The binder covers a long, helical surface of FliT, a flagellar protein from Clostridium beijerinckii. Hydrophobic side chains run along this surface, flanked by charged residues, with lysines and arginines clustered toward one end.

Target sequence: MELYEYLDNYKEMTLQLISKVNEDNDINELLDQRAKILDEIKKINFYKEEINENKEVISIFELDKKLEILLKKKKAEVKKQIDIIRKNREARKKYNGINGNLKIFSAKG

Starting binder, 64 residues: PPFSDFLRFFLSYANKDSADLLAGLLNGEIDDDDIEDLIDEAVDAIIDPMEEFVEPFSDAIGSS

Backbone model:
């Protein structure tokens, strides 16, 4: 497979990733496929003359940047979810201690 | 739907035992900081190869 075919596949996968992340869809398989393509590209010794002023490569950079921004936004959302989970867990620990003491203190039934 | 869709995704991307990690997070059996580190690592694992890939092309594209 030629370098440009790998780049075209990488571009298409990145476009699909952006779409799927925006829709909150599972992207696991697509990421695996894209990672394999990236590994193949890394094995290719390409010359700067072959890619100089390549519009497809420029387009890939722009799409990768868009995906990065989107993923960082999703990361921030997930960290907020973890904060909520932590606060709920700490509240449960505090409640369980109080609930246990209240049962002992209220042992009239 | 549960707010865990991308949480579950990021954990599964970082570690194939994502269901166990999520359960441990909910029960407090896993340190929250460790979970956040796994999420950071998952996002970096997606982004870093893109940046590493860009560097050689930047020289070829740019008139640096």
């Amino acid at each position: 497979m030629e370098l440009y075919e790998y780049l075209d596949n990488y571009k298409e996968m990145t476009l699909q990733l952006i779409s799927k992340v925006n829709e909150d869809n599972d992207i696991n398989e697509l990421l695996d496929q894209r990672a394999k393509i990236l590994d193949e590209i890394k094995k290719i010794n390409f010359y700067k003359e072959e890619i100089n002023e390549n519009k497809e490569v420029i387009s890939i950079f722009e799409l990768d940047k868009k995906l990065e921004i989107l993923l960082k936004k999703k990361k921030a959302e997930v960290k907020k979810q973890i904060d909520i989970i932590r606060k709920n867990r700490e509240a449960r620990k505090k409640y369980n201690g109080i609930n246990g003491n209240l049962k002992i203190f209220s042992a009239k039934g | 739907p549960p707010f865990s869709d991308f949480l579950r995704f990021f954990l599964s991307y970082a570690n194939k035992d994502s269901a166990d990690l999520l359960a441990g997070l909910l029960n407090g059996e896993i340190d929250d900081d460790d979970i956040e580190d796994l999420i950071d690592e998952a996002v970096d694992a997606i982004i870093d190869p893109m940046e590493e890939f860009v560097e050689p092309f930047s020289d070829a594209i740019g008139s640096s």

All structures, and all gains, losses and ties in binding, are computed rather than measured. Each variant is compared with the reference, the best design so far. Edited residues belong to the binder, and the residues they contact belong to the target.

In L25Q+D40H+F53W+A60Y, the original Leu25 rests on Ile82 and Ile85, Asp40 pairs with Lys75 and Lys79, Phe53 sits against Leu7, Leu38 and Ile41, and Ala60 meets Lys48 and Ile51. What these edits do to predicted binding is weaken it. Trp53 reaches further across the target, but Gln25 loses the packing and His40 trades the salt bridges for a hydrogen bond to Lys75. Those losses may outweigh the gain.

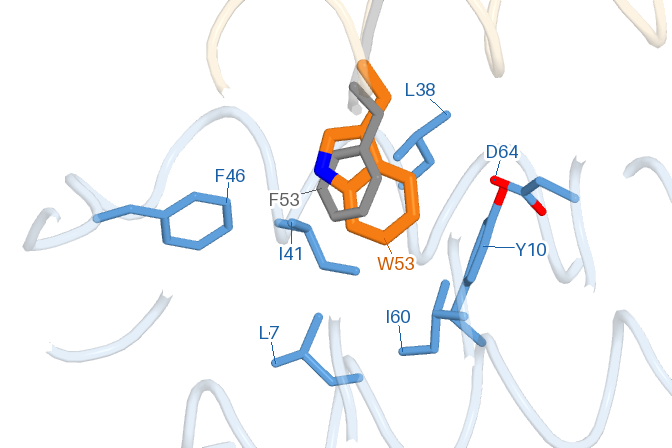
F53W beside target Leu7, Tyr10, Leu38 and Ile41, with the old side chain gray, the new one orange and target residues blue. In every panel, a dashed line is a polar contact in that particular model; the discussion ignores those that don't recur across predictions.

F6K+F9D+I39D+D40W replaces Phe6 (on Val21, Asp24 and Lys74), Phe9 (on Ile27, Asn28 and Leu31), Ile39 (on Lys75 and Val78) and the salt-bridging Asp40. Should it be adopted, the target is expected to be held more weakly. No reliable pose emerges, plausibly because charges now occupy hydrophobic packing sites.

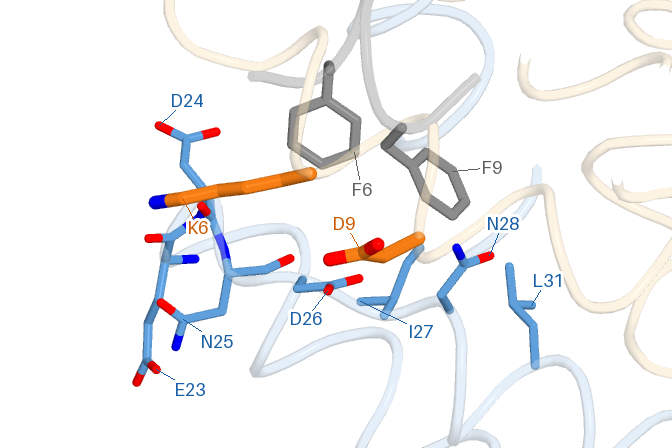
F6K and F9D, laid onto the reference pose, near target Asp24, Ile27 and Leu31.

F3L+F10Y+N27L+F57S alters Phe3 (on Gln81 and Ile85), Phe10 (on Lys74, Lys75 and Val78), Asn27 (grazing Arg89) and Phe57 (on Phe46, Ile51, Val57 and Phe61). This variant is predicted to bind about as well as the reference. Tyr10 keeps its packing and hydrogen-bonds to the backbone of Leu71, while Ser57 loses steady contact. Gain and loss may cancel.

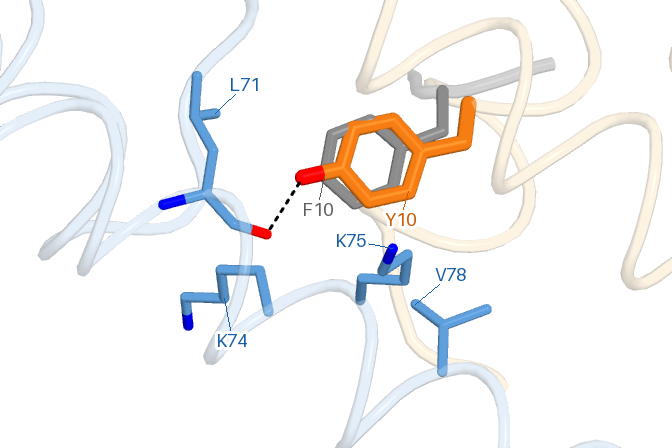
F10Y among target Leu71, Lys74, Lys75 and Val78.

F6A+I39R+I46F+A60I revisits Phe6, Ile39 and Ala60 and changes Ile46, which lies against Leu31 and Leu71. Following these edits, the binder is predicted to bind far more weakly. Its placement becomes uncertain. Losing a ring and putting arginine near the target's Lys75 are both plausible causes.

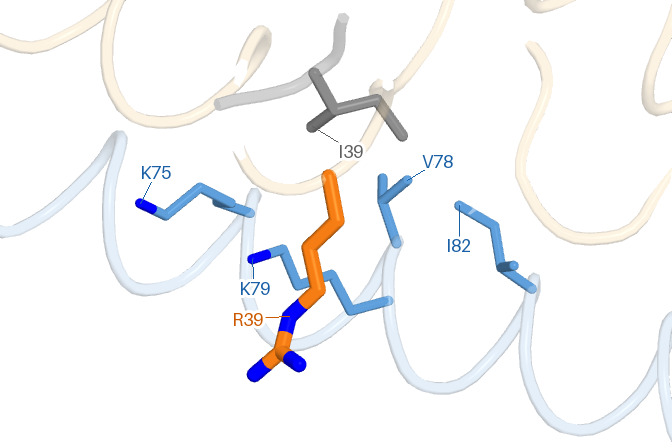
I39R, laid onto the reference pose, near target Lys75, Val78, Lys79 and Ile82.

F3Y+F6M+D32E+I35R changes Phe3 and Phe6 along with Asp32, which pairs with Arg89, and Ile35, which rests on Ile82. The computed effect on binding is negative. With no dependable pose, the contacts cannot show which edit is responsible.

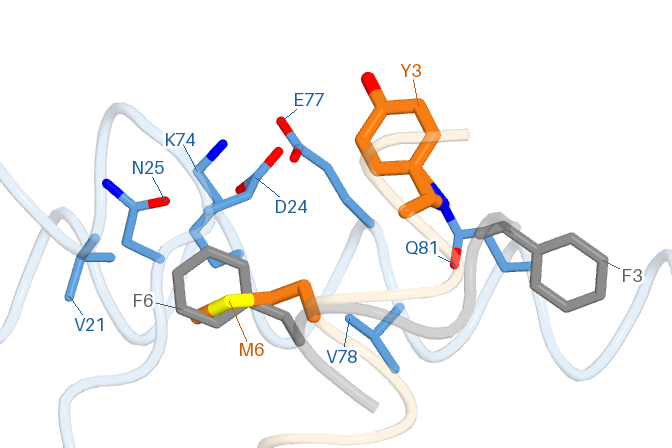
F6M and F3Y near target Val21, Asp24, Lys74 and Gln81.

L7Q replaces a leucine lying against Val78 and Ile82. What L7Q does to modelled binding is weaken it. Gln7 finds no lasting partner, and the binder's Phe10 slips off Lys74 and Val78. A polar amide probably suits this greasy patch poorly.

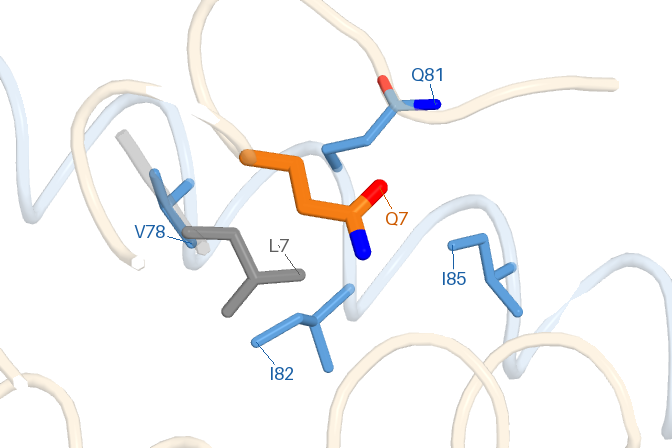
L7Q near target Val78, Gln81, Ile82 and Ile85.

G62L adds a side chain where glycine has no steady contact. Should it be adopted, the target is predicted to be held about equally tightly. Leu62 also finds no partner, so its hydrophobic surface presumably goes unused.

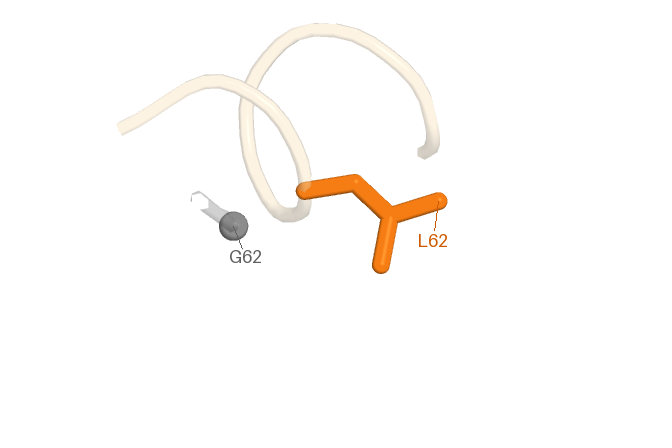
G62L, with no target residue close enough to draw.

M50V shortens a methionine spanning Arg34, Asp64, Leu67 and Glu68. The variant is expected to bind about as avidly as the reference. Val50 retains only Asp64, suggesting that methionine's reach across these mostly charged neighbours contributes little.

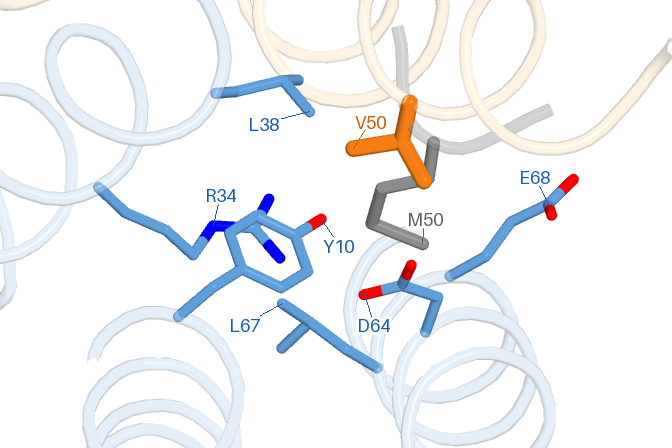
M50V near target Arg34, Asp64, Leu67 and Glu68.

E52G removes a glutamate paired with Lys42. Following E52G, the binder is expected to bind about as strongly as before. Gly52 only brushes the lysine. The lost salt bridge may be worth little because water competes for both charges.

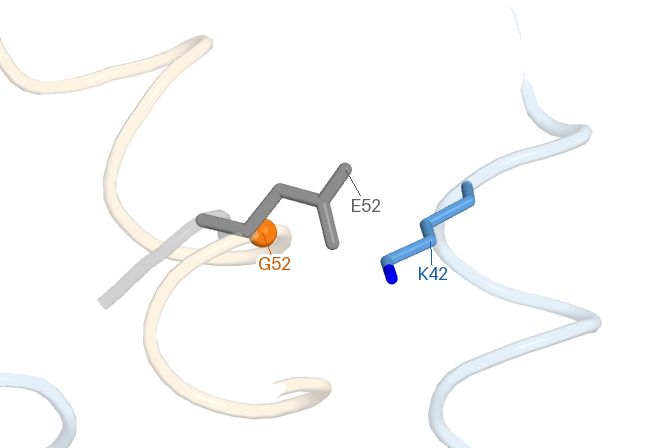
E52G beside target Lys42.

F9T+L25E+D32K+I47W changes Phe9, Leu25, Asp32 and Ile47, the last lying against Glu68 and Lys72. The predicted effect on binding is strongly negative. No trustworthy pose results. Lys32 would face the like charges of Arg86 and Arg89, though lost packing or tryptophan's bulk could also contribute.

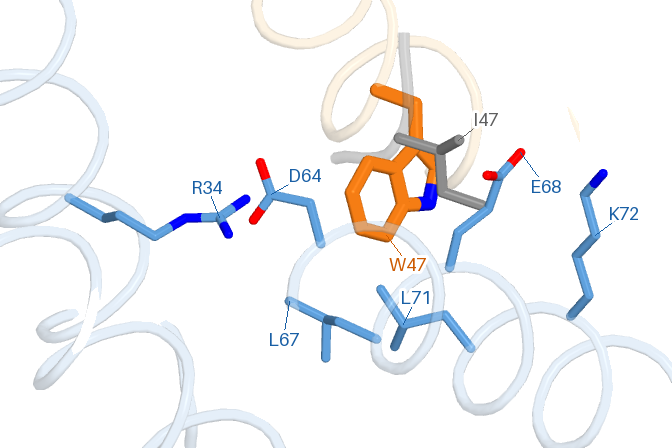
I47W near target Leu67, Glu68, Leu71 and Lys72.

S58I replaces a serine with no stable contact. What S58I does to predicted binding is strengthen it, and this variant becomes the reference. Ile58 just reaches Phe61, and the binder's Phe57 gains contact with Lys48, while other nearby contacts lapse. Extra hydrophobic cover may help, but the contacts explain the gain only weakly.

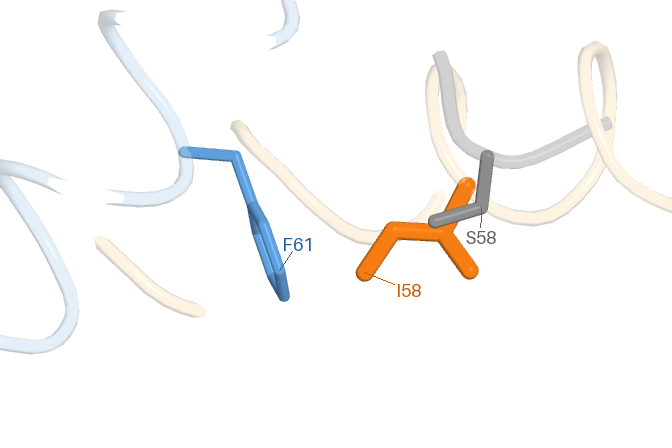
S58I beside target Phe61.

F6M, now alone, replaces the ring on Val21, Asp24 and Lys74. Should it be adopted, the target is expected to be held about as tightly. Met6 loses Val21 but keeps Asp24 and Lys74, so a flexible hydrophobic chain seems an adequate substitute.

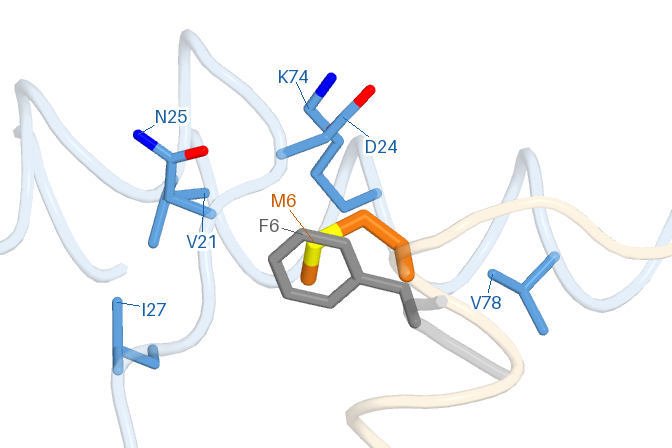
F6M near target Val21, Asp24 and Lys74.

D5P+F9H+D32E+E36D alters Asp5 (grazing Asp24), Phe9 (on Ile27, Asn28 and Leu31), Asp32 (now paired with Arg86 and Arg89) and Glu36 (on Lys79 and Ile82). The variant is predicted to bind more avidly than the reference, and takes its place. Pro5 packs on Asp24, removing a like charge, and His9 hydrogen-bonds to the backbone of the target's Asp24–Asp26 loop. Glu32 pairs with Arg89, while Asp36 and the binder's unchanged Asp33 pair with Arg86. Better polar matching is a plausible reason, but the credit cannot be divided among the edits.

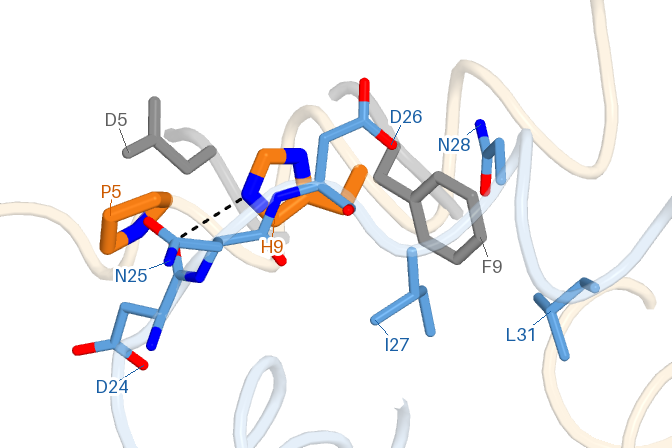
F9H and D5P beside target Asp24, Asn25 and Asp26.

I47L reshapes the side chain against Glu68 and Lys72. Following I47L, modelled binding is about as strong as before. Leu47 keeps both partners, suggesting that the position of the branch matters little.

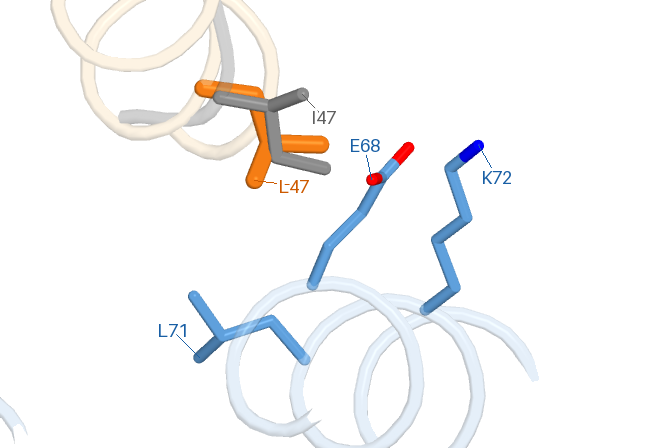
I47L near target Glu68, Leu71 and Lys72.

P56D replaces a proline that initially touches Phe46 but has no steady contact in the current reference. Its computed effect on binding is positive, and it is carried forward. Asp56 has no steady partner either, while the binder's Phe53 shifts from Ile60 to Phe61. Removing proline from a helix may let it settle better, an indirect explanation that the contacts cannot confirm.

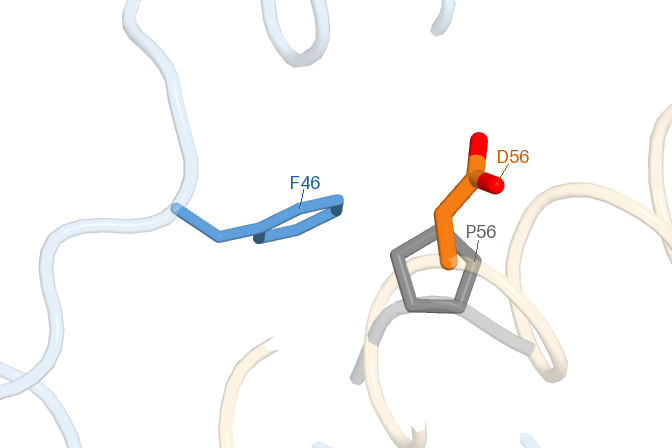
P56D near target Phe46.

L7V+I30Q+V54T+A60W changes Leu7 (on Val78), Ile30 (backbone hydrogen-bonded to Arg89), Val54 (on Phe61) and Ala60 (skimming Phe46 and Lys48). What these edits do to predicted binding is weaken it greatly. Trp60 packs on Phe46 and Ile51, but Gln30 and Thr54 scarcely reach their partners, and the binder's His9 loses hydrogen bonds to the loop. The contacts seem to loosen at both ends, with no single edit clearly to blame.

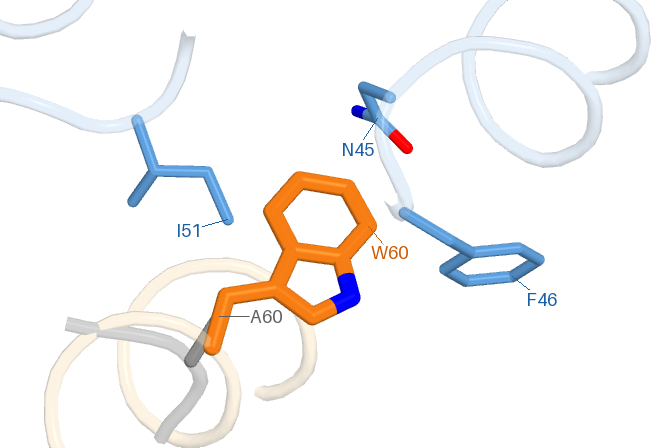
A60W near target Asn45, Phe46 and Ile51.

I35R, on its own, replaces the isoleucine resting on Ile82. Should it be adopted, the target is predicted to be held far more weakly. Arg35 still touches Ile82, but brings positive charge to a hydrophobic site near the target's Arg86, which probably accounts for the penalty. It may also have contributed to the predicted loss with F3Y+F6M+D32E+I35R.

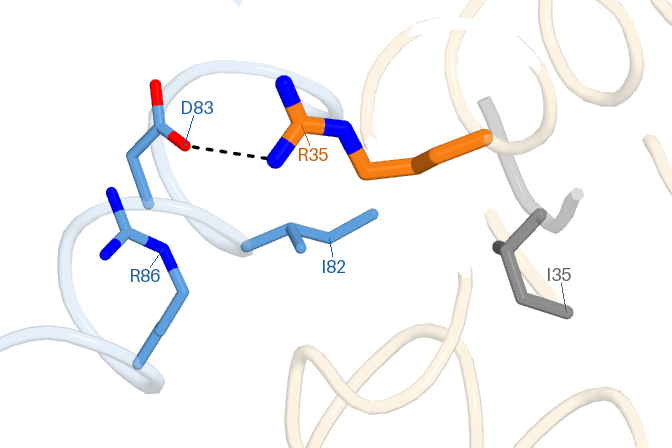
I35R near target Ile82, Asp83 and Arg86.

The best design overall carries D5P+F9H+D32E+E36D+P56D+S58I. It has a confidently modelled interface and is predicted to bind far better than the starting binder.

Final sequence: PPFSPFLRHFLSYANKDSADLLAGLLNGEIDEDDIDDLIDEAVDAIIDPMEEFVEDFIDAIGSS

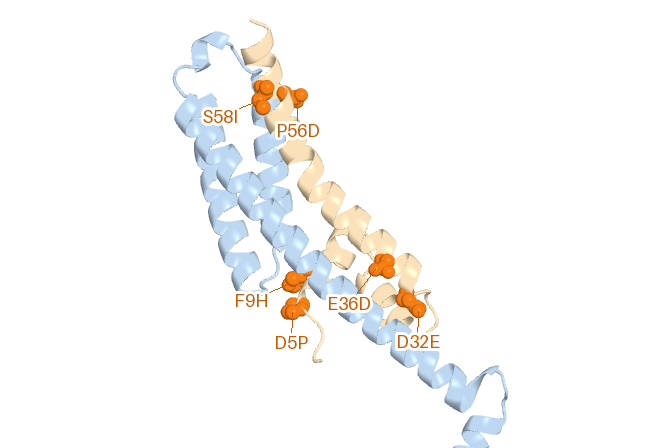
The final complex, target pale blue and binder pale orange, with side chains that differ from the start as orange spheres.

The predictions favor a hydrophobic core bordered by matched polar groups. The clearest cases are binder Leu7 and Ile35, which need nonpolar side chains against the target's Val78 and Ile82. Binder Phe10, Ile39 and Ile46 extend that packing, and Phe53, Val54 and Phe57 cover the region around target Phe61, although none is tested alone. Binder position 6 accepts phenylalanine or methionine, while 47, 50, 52 and 62 tolerate the substitutions tried.

At the edges, the predictions favor acidic binder residues at 32, 33, 36 and 40, facing the target's Lys75, Lys79, Arg86 and Arg89. Within the combination tested, they also favor binder Pro5 and His9 against the target's Asp24–Asp26 loop. Further along the binder, aspartate is preferred to proline at 56, and isoleucine to serine at 58. The predictions argue against polar side chains on the target's Val78–Ile82 patch, positive charge near its basic cluster, and bulk added at the expense of existing packing and salt bridges.